A tryptophan on a helix near the target's C-terminus was the landmark of this site, with a tyrosine from another helix close by. The target was a phosphotransferase from Bacillales, possibly just one domain of it, and the binder was a nanobody. Nothing here was measured: every structure and every effect on binding was predicted.

Target sequence: MAGSPQRNIKYLLHGDFGVHNFVFAENGTLTGIIDPDPVVGEPLYDLIYAFCSSPDRLTIDTILPAVDKLSPEMTGEYELNREVLQGLYFRIATCIRHHPEDLDQYTEAWNYWLNRVR

Starting nanobody: EVQLVESGGGLVQAGGSLRLSCAASGFTVSDELMGWYRQAPGKQRVVVASIIIEPFIAYANSVKGRFTISRDNAKNTVYLQMNSLKPEDTAVYYCARAEGMGGRVAISWGQGTQVTVSS

Co-folded model of the target and the binder:
């Protein structure tokens, strides 16, 4: 299939792409991804979801190598800082109920990403 | 249409207190991500406090325990209670609204209110 218009390309996504659904070997190598909740959408959704699903190292240096592997066709035009803030907002809402122990780290991340939006 | 009007700034001695107010119009403060930023001379504007989702409030480490953000939904107003003020708290303080959580995040600013803390 030839390429489609940039921002209209839709993909079958995992849809629940949190690190809790990643399977690792004993040496730390990622060996599998489980429990999808498939949706049709843009690949950036899964990436932001995965990035925000752990409170550790929520900085630009962590996500940038992965974002750089997505082609412009896959993402279209976007502003990364604002996309991450949206993902953090939804993740914080989940954590208030289910993982209150993570909220201090998410506070730090929230301030970091908010200060990146001019 | 959308307006944020800060007040309550002024000159205060170190160790003192001030309460900043942000009167909002054109939207409902309880529906939005509200916060306070500050800009010290020669520095970038940085976040001081955010009401994200009740009861979740984020503070900058430098003000934690001394500053309290709150809101009065009946007056559509957000407050920043600043206690134990230090000279390094000297800055222009801005009320901020972050909108667009269903899409692109946009930040609206007030005109700012000066806080000067003398030793």
């Amino acid at each position: 299939m030839a390429g489609s218009p940039q921002r209209n390309i839709k993909y079958l996504l995992h849809g629940d792409f949190g690190v809790h659904n990643f399977v690792f070997a004993e040496n730390g190598t990622l060996t599998g991804i489980i429990d999808p909740d498939p949706v049709v959408g843009e690949p950036l959704y899964d990436l932001i979801y995965a990035f925000c699903s752990s409170p550790d190292r929520l900085t630009i240096d962590t996500i940038l190598p992965a974002v750089d592997k997505l082609s412009p066709e896959m993402t279209g035009e976007y502003e990364l800082n604002r996309e991450v803030l949206q993902g953090l907002y939804f993740r914080i809402a989940t954590c208030i109920r289910h993982h209150p122990e993570d909220l201090d780290q998410y506070t730090e991340a929230w301030n970091y990403w908010l200060n990146r939006v001019r | 249409e959308v307006q944020l009007v800060e007040s309550g700034g002024g000159l205060v001695q170190a160790g003192g207190s001030l309460r900043l107010s942000c009167a909002a119009s054109g939207f409902t403060v309880s529906d939005e991500l509200m916060g306070w930023y500050r800009q010290a001379p020669g520095k970038q504007r940085v976040v001081v406090a955010s009401i994200i989702i009740e009861p979740f409030i984020a503070y900058a480490n430098s003000v934690k325990g001394r500053f309290t953000i709150s809101r009065d939904n009946a007056k559509n107003t957000v407050y920043l209670q600043m206690n134990s003020l230090k000279p390094e708290d000297t800055a222009v303080y801005y009320c901020a609204r972050a909108e667009g959580m269903g899409g692109r995040v946009a930040i609206s600013w007030g005109q700012g209110t000066q806080v000067t803390v003398s030793s």

Numbering runs sequentially along each chain, not by an antibody scheme. At the start, the binder's CDR2 lay against target W110, Y89 and their neighbours, its framework met target N111, L114 and N115, and its CDR3 reached target R82, Q86 and V117. A script chose the mutations, all in the binder, and built each candidate on the best design so far, which I call the template.

## Candidate 1: positions 56 and 58

This candidate changed F to I at position 56 and A to Q at position 58, both in CDR2. F56 had rested against target I92, L103 and T107, while A58 only grazed target T107, W110 and N111. Against the template, the pair likely lost on binding. No reliable pose emerged, so there were no new contacts to read. Glutamine may have been too large for the space around alanine, but neither mutation was tested alone.

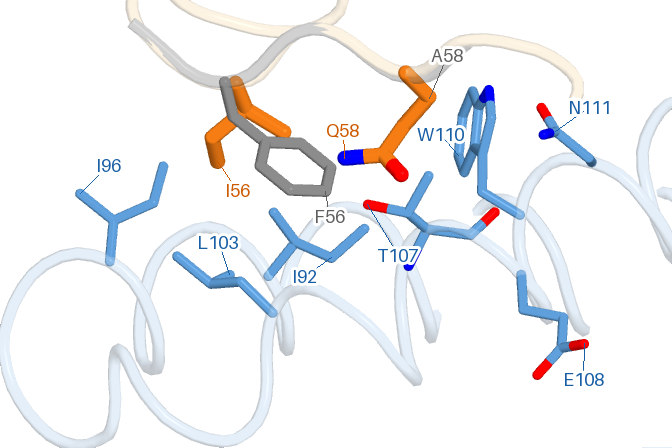
F to I at position 56 and A to Q at 58, overlaid on the template's pose, with old side chains gray, new ones orange and target residues, including I92, T107 and W110, blue. Only one of the repeated predictions is pictured each time, with dashes for its possible hydrogen bonds; the text follows the consensus of the predictions, so the two can differ.

## Candidate 2: positions 52, 56 and 101

Next came I to G at position 52, F to I at position 56 and, in CDR3, M to P at position 101. I52 had contacted target Y89 and W110, F56 the patch around target L103, and M101 target Q86. With these mutations, the binder was predicted to grip the target worse. Its placement was uncertain. Glycine removes a hydrophobic side chain and proline restricts the backbone, so either could have contributed.

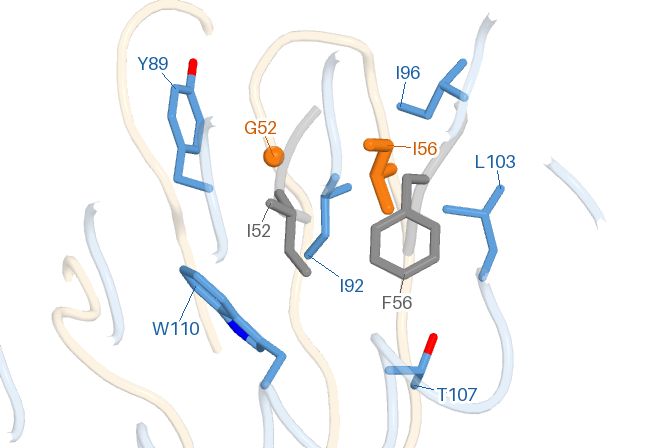
I to G at position 52 and F to I at 56, overlaid on the template's pose near target Y89, I92 and W110.

## Candidate 3: positions 56 and 103

Here F to D at position 56 accompanied G to S at position 103. The F56 ring had touched target I92, L103 and T107, and G103 in CDR3 had made a backbone hydrogen bond to target Q86. Benchmarked against the template, the variant ranked lower for predicted binding. It gave no trustworthy pose. A charge beside hydrophobic side chains was a plausible cost, though the serine could also have mattered.

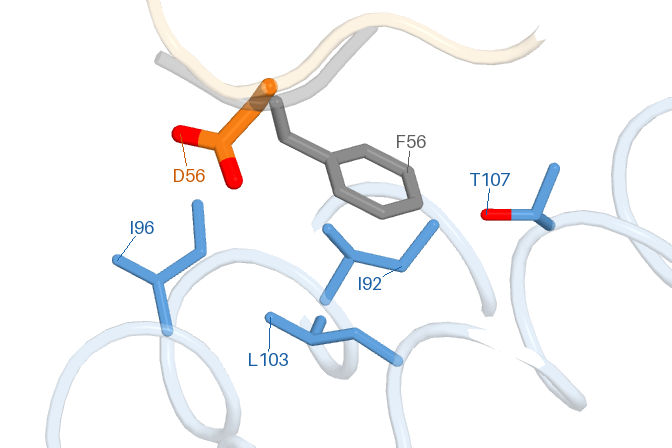
F to D at position 56, overlaid on the template's pose near target I92, L103 and T107.

## Candidate 4: positions 53, 101 and 104

The mutations were I to V at position 53, M to L at position 101 and R to Y at position 104. I53 in CDR2 had nestled against target Y89, A93 and I96. In CDR3, M101 had met target Q86 and R104 had brushed target E77. This combination likely lost to the template on binding. Valine may have shortened the reach of position 53, but without a dependable pose the cause stayed open.

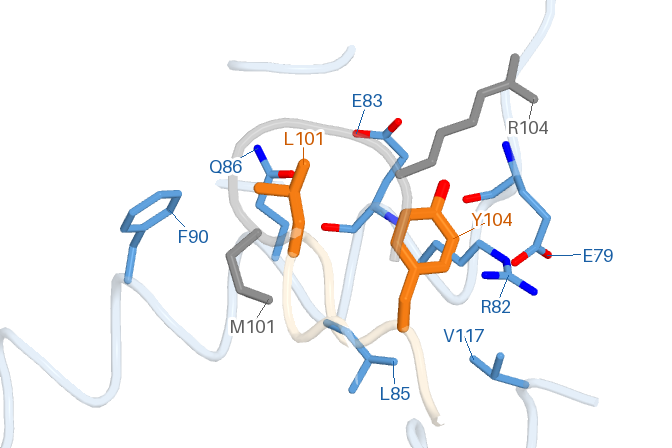
R to Y at position 104 and M to L at 101, overlaid on the template's pose near target R82, E83 and Q86.

## Candidate 5: positions 52 and 107

This one paired I to L at position 52 with I to V at position 107 in CDR3. I52 had leaned on target Y89 and W110, and I107 on target V117. With both mutations, the binder was expected to hold the target less well. It could not be placed with confidence. Both side chains stayed hydrophobic, which suggested that shape or size mattered at one position or both.

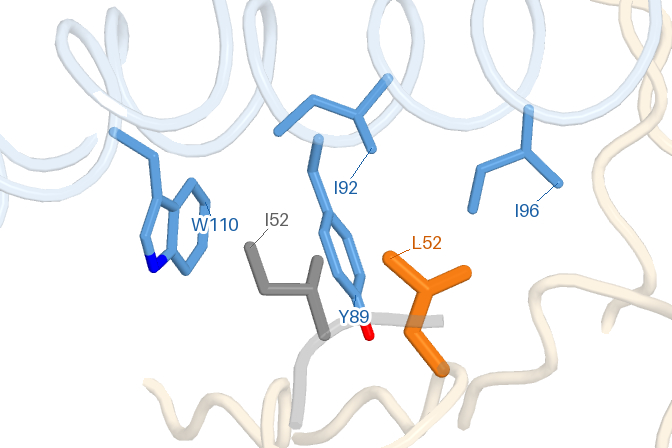
I to L at position 52, with target Y89, I92, I96 and W110.

## Candidate 6: positions 52 and 53

I to L at position 52 returned, now with I to V at position 53. Both isoleucines had touched target Y89, the first also reaching target W110 and the second target A93 and I96. Compared with the template, the variant ranked lower for predicted binding. No clear pose resulted. Moving one branch and trimming the neighbouring side chain may have loosened the fit around the tyrosine.

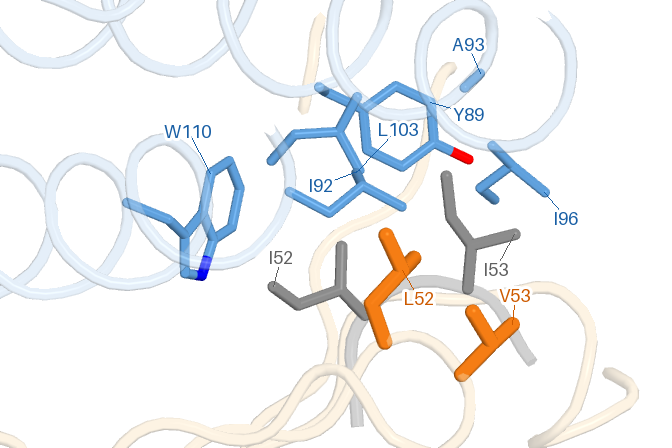
I to L at position 52 and I to V at 53, with target Y89, A93, I96 and W110.

## Candidate 7: positions 52 and 53 again

The same two residues against target Y89 were changed, I to R at position 52 and I to L at position 53. Against the template, these mutations likely lost on binding. The binding geometry was unresolved. Arginine can stack on aromatic rings, but its length and charge may have been awkward where a compact isoleucine had sat.

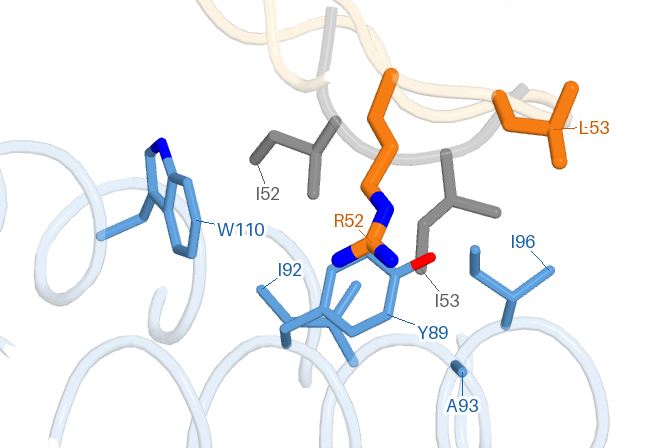
I to R at position 52 and I to L at 53, overlaid on the template's pose near target Y89, A93 and W110.

## Candidate 8: positions 50 and 52

Two aromatics entered CDR2, through S to W at position 50 and I to F at position 52. S50 had only skimmed target W110 and L114, while I52 had pressed on target Y89 and W110. With this pair, the binder's predicted grip was weaker, and the starting design remained the template. There was no convincing pose. One ring, or the two together, may have crowded the area around target W110.

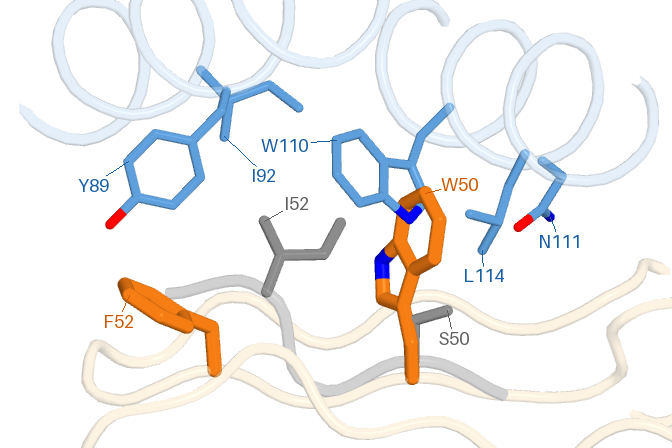
S to W at position 50 and I to F at 52, overlaid on the template's pose near target Y89, W110 and L114.

## Candidate 9: positions 56 and 106

This candidate combined F to L at position 56 with A to V at position 106 in CDR3. F56 had covered target I92, L103 and T107, and A106 had just reached target R82. Benchmarked against the template, the variant ranked higher for predicted binding, and both mutations were carried forward.

L56 kept target L103 and T107, while V106 made no consistent contact. Elsewhere, binder I52 picked up target I92 and binder S50 gained a hydrogen bond to target N111. The smaller leucine may have let CDR2 settle closer, although an indirect effect of the valine could not be excluded.

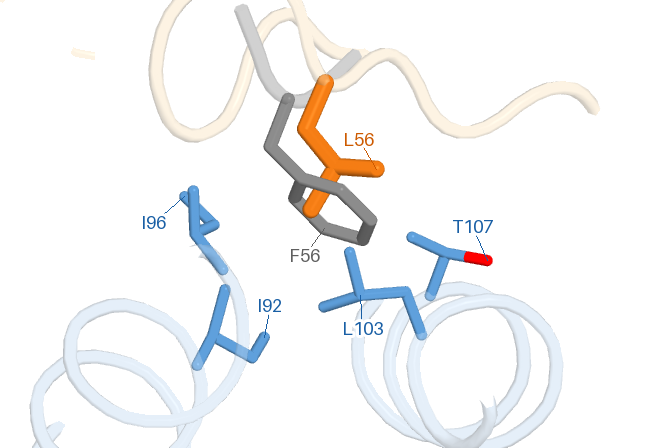
F to L at position 56, with target I92, I96, L103 and T107.

## Candidate 10: position 100

The only mutation was G to F at position 100, where the CDR3 glycine had made no lasting contact with the target. With it, the binder was predicted to grip the target better, and this became the template.

F100 lay against target L85, Q86 and Y89, and binder V105 gained contact with target L85. This time the credit belonged to one mutation. The ring probably covered helix surface that glycine had left bare, and replacing a flexible glycine may also have steadied the loop.

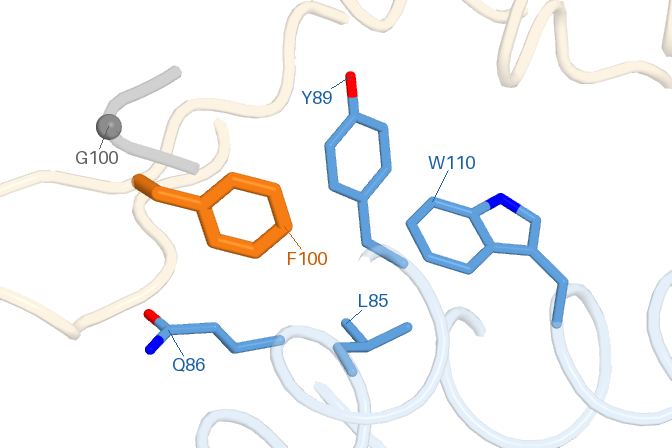
G to F at position 100, with target L85, Q86, Y89 and W110.

## Candidate 11: position 56

L to D at position 56 replaced the leucine lying against target L103 and T107. Against the template, it likely lost on binding by a wide margin. No credible pose remained. Aspartate resembles leucine in outline, but its charge is costly to take out of water, so the likely problem was polarity on a largely hydrophobic patch. That reading also fitted candidate 3.

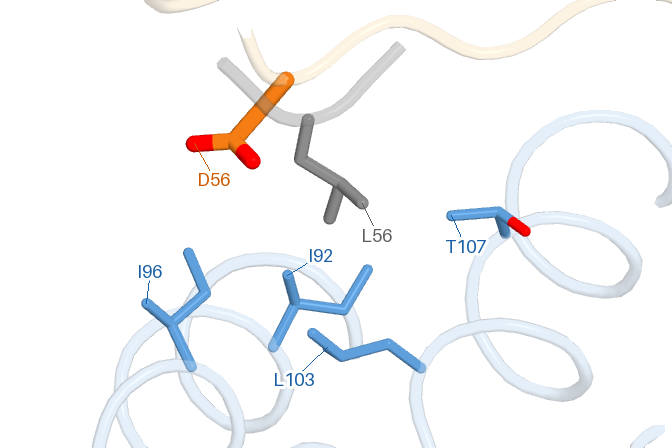
L to D at position 56, overlaid on the template's pose near target I92, L103 and T107.

## Candidate 12: position 50

S to E at position 50 replaced the serine that had hydrogen-bonded to target N111. With glutamate there, the binder's modelled grip was far worse. The complex had no well-defined arrangement. My inference was that the carboxylate would have been buried beside target W110 and L114, neither of which could offset its charge.

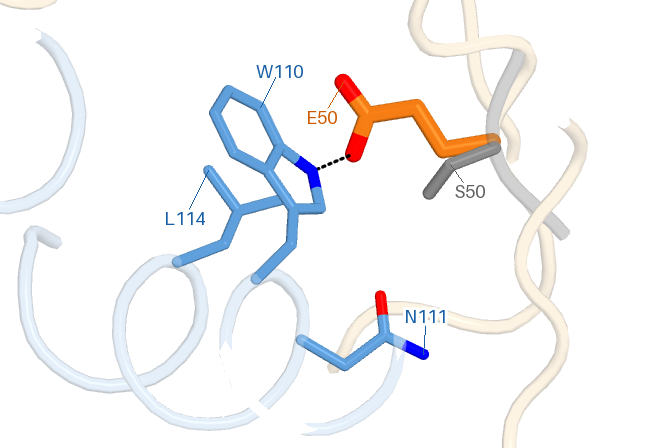
S to E at position 50, with target W110, N111 and L114.

## Candidate 13: positions 100 and 107

CDR3 received F to Y at position 100 and I to Y at position 107. F100 had sat on target L85, Q86 and Y89, and I107 on target V117. Set beside the template, the variant ranked far lower for predicted binding. It yielded no reliable pose. A buried hydroxyl at 100 or excess bulk at 107 could have been responsible, and the two could not be separated.

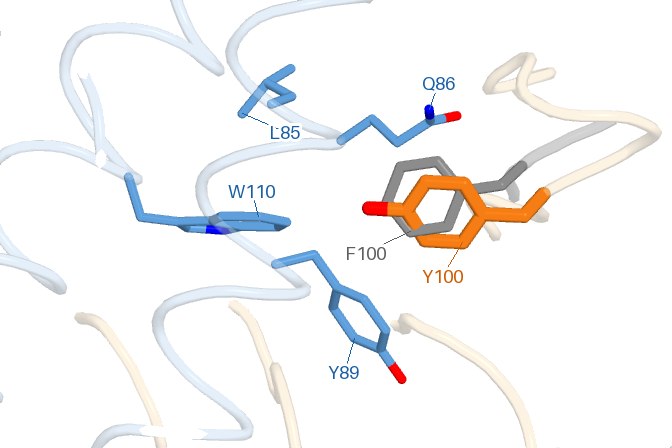
F to Y at position 100, with target L85, Q86, Y89 and W110.

## Candidate 14: positions 50, 53 and 103

This set was S to D at position 50, I to T at position 53 and G to L at position 103. S50 had bonded to target N111, I53 had contacted target Y89, A93 and I96, and G103 by now only grazed target E83 and Q86. Against the template, the trio likely lost heavily on binding. Its pose was uncertain. The acid at 50 echoed candidate 12, though a polar residue at 53 or lost flexibility at 103 may have added to the cost.

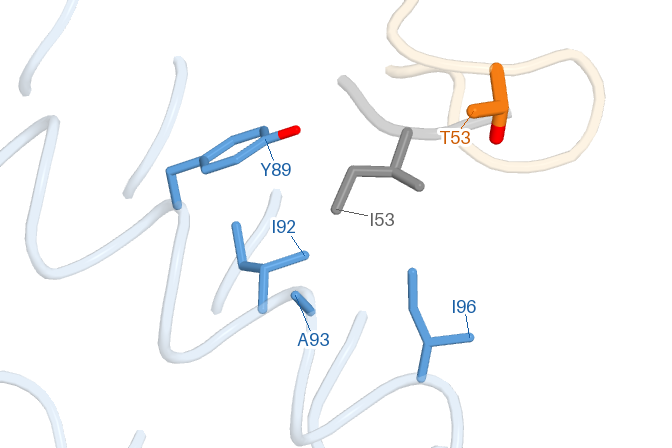
I to T at position 53, overlaid on the template's pose near target Y89, A93 and I96.

## Candidate 15: positions 50, 56 and 105

The mutations were S to W at position 50, L to I at position 56 and V to L at position 105. S50 had hydrogen-bonded to target N111, and L56 had touched target L103 and T107. V105 in CDR3 had lain against target R82 and L85, with a backbone hydrogen bond to that arginine. With all three, the binder was predicted to grip the target better, and it became the template.

W50 traded the serine's hydrogen bond for packing against target W110 and L114. I56 shifted to target I92 and I96, and L105 kept the valine's contacts. Binder R45 lost a backbone hydrogen bond to target R118. Extra hydrophobic burial plausibly outweighed the lost bonds, but no single mutation could claim the gain. W50 and I56 had both appeared in losing candidates, so their partners or the earlier template probably mattered there.

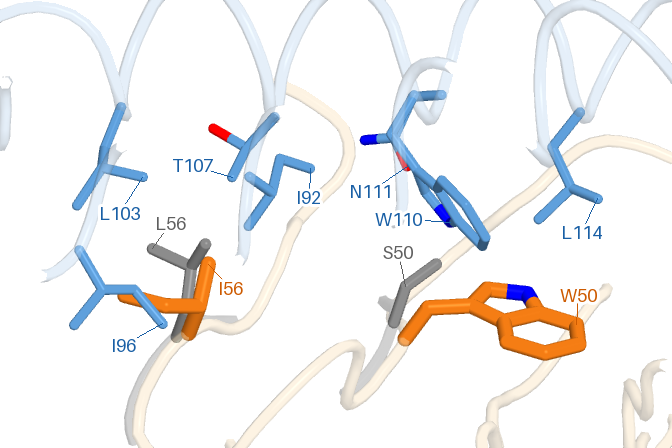
S to W at position 50 and L to I at 56, with target I92, I96, W110 and L114.

## Candidate 16: positions 53, 56 and 59

CDR2 took I to L at position 53, I to L at position 56 and Y to R at position 59. I53 had met target Y89, A93 and I96, I56 had met target I92 and I96, and Y59 had made a backbone hydrogen bond to target N111. Benchmarked against the template, the variant ranked lower for predicted binding.

L53 and R59 preserved their predecessors' contacts, while L56 returned to target L103 and T107. Since leucine had sat there in an earlier template, the contacts did not clearly explain the drop.

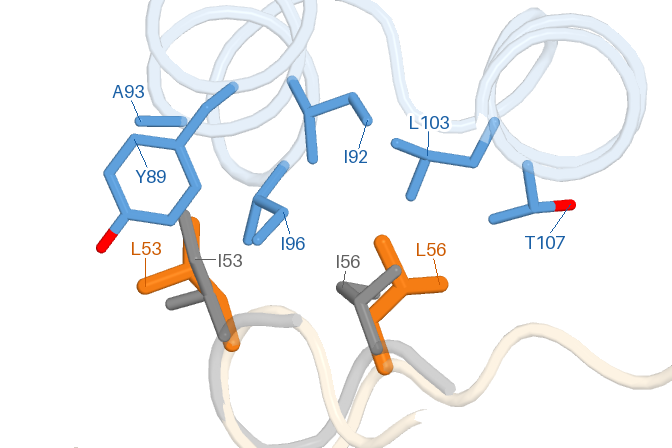
I to L at positions 53 and 56, with target Y89, I96, L103 and T107.

## Candidate 17: position 52

I to L at position 52 was tested alone. In this template, I52 had bridged target Y89, I92 and W110. With leucine, the binder was expected to grip the target worse. L52 retained only target W110. Because the two residues are isomers, the likely cause was shape: isoleucine's branch near the backbone seemed to fit among all three target side chains. Candidates 5 and 6 were consistent with this.

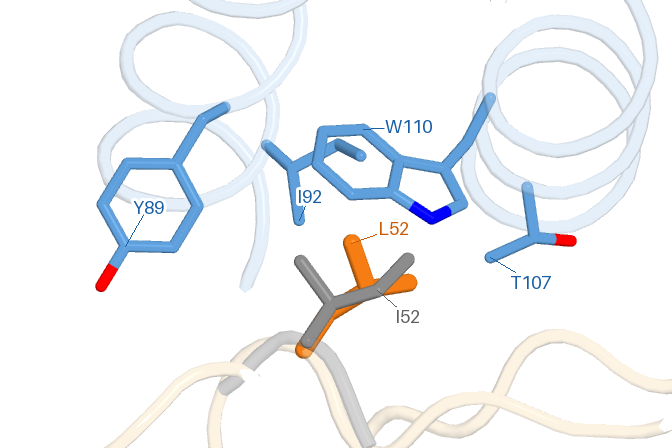
I to L at position 52, with target Y89, I92, T107 and W110.

## The best design and what the predictions favored

Candidate 15 was the best overall, ranking far above the start for predicted binding, with moderate confidence in its modelled interface. It differed from the start by W50, I56, F100, L105 and V106.

Final nanobody: EVQLVESGGGLVQAGGSLRLSCAASGFTVSDELMGWYRQAPGKQRVVVAWIIIEPIIAYANSVKGRFTISRDNAKNTVYLQMNSLKPEDTAVYYCARAEFMGGRLVISWGQGTQVTVSS

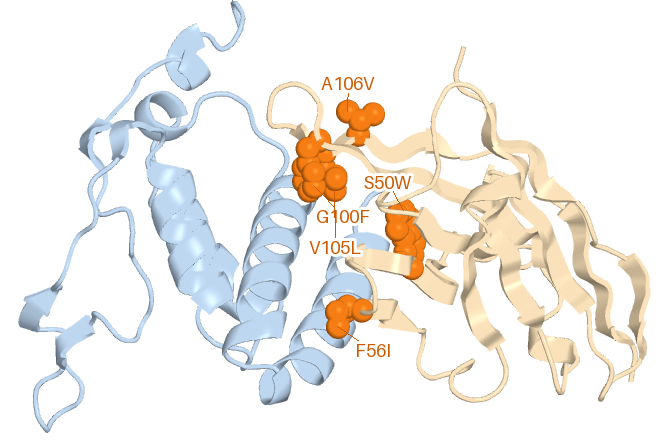
The whole final complex, with the target pale blue, the binder pale orange and the side chains that differ from the start as orange spheres.

The predictions favored closely fitted hydrophobic side chains around target Y89 and W110. The cleanest evidence supported phenylalanine over glycine at binder position 100, against target Q86 and Y89, and isoleucine over leucine at position 52. Position 56 suited leucine or isoleucine. Tryptophan at 50, against target W110 and L114, and leucine at 105, against target R82 and L85, were favored as part of a group. Binder I53 and I107 were best left alone, though their replacements were never tested singly.

The rest of the interface came from binder L33 on target Y89 and W110, binder Y37 and V47 on target L114, and binder A58 on target T107. Backbone hydrogen bonds linked binder V47, Y59 and L105 to target N115, N111 and R82, respectively.

The predictions argued most clearly against acidic residues at binder positions 50 and 56, and against tyrosines at 100 and 107 together. They also favored keeping I52, since every candidate that replaced it ranked lower.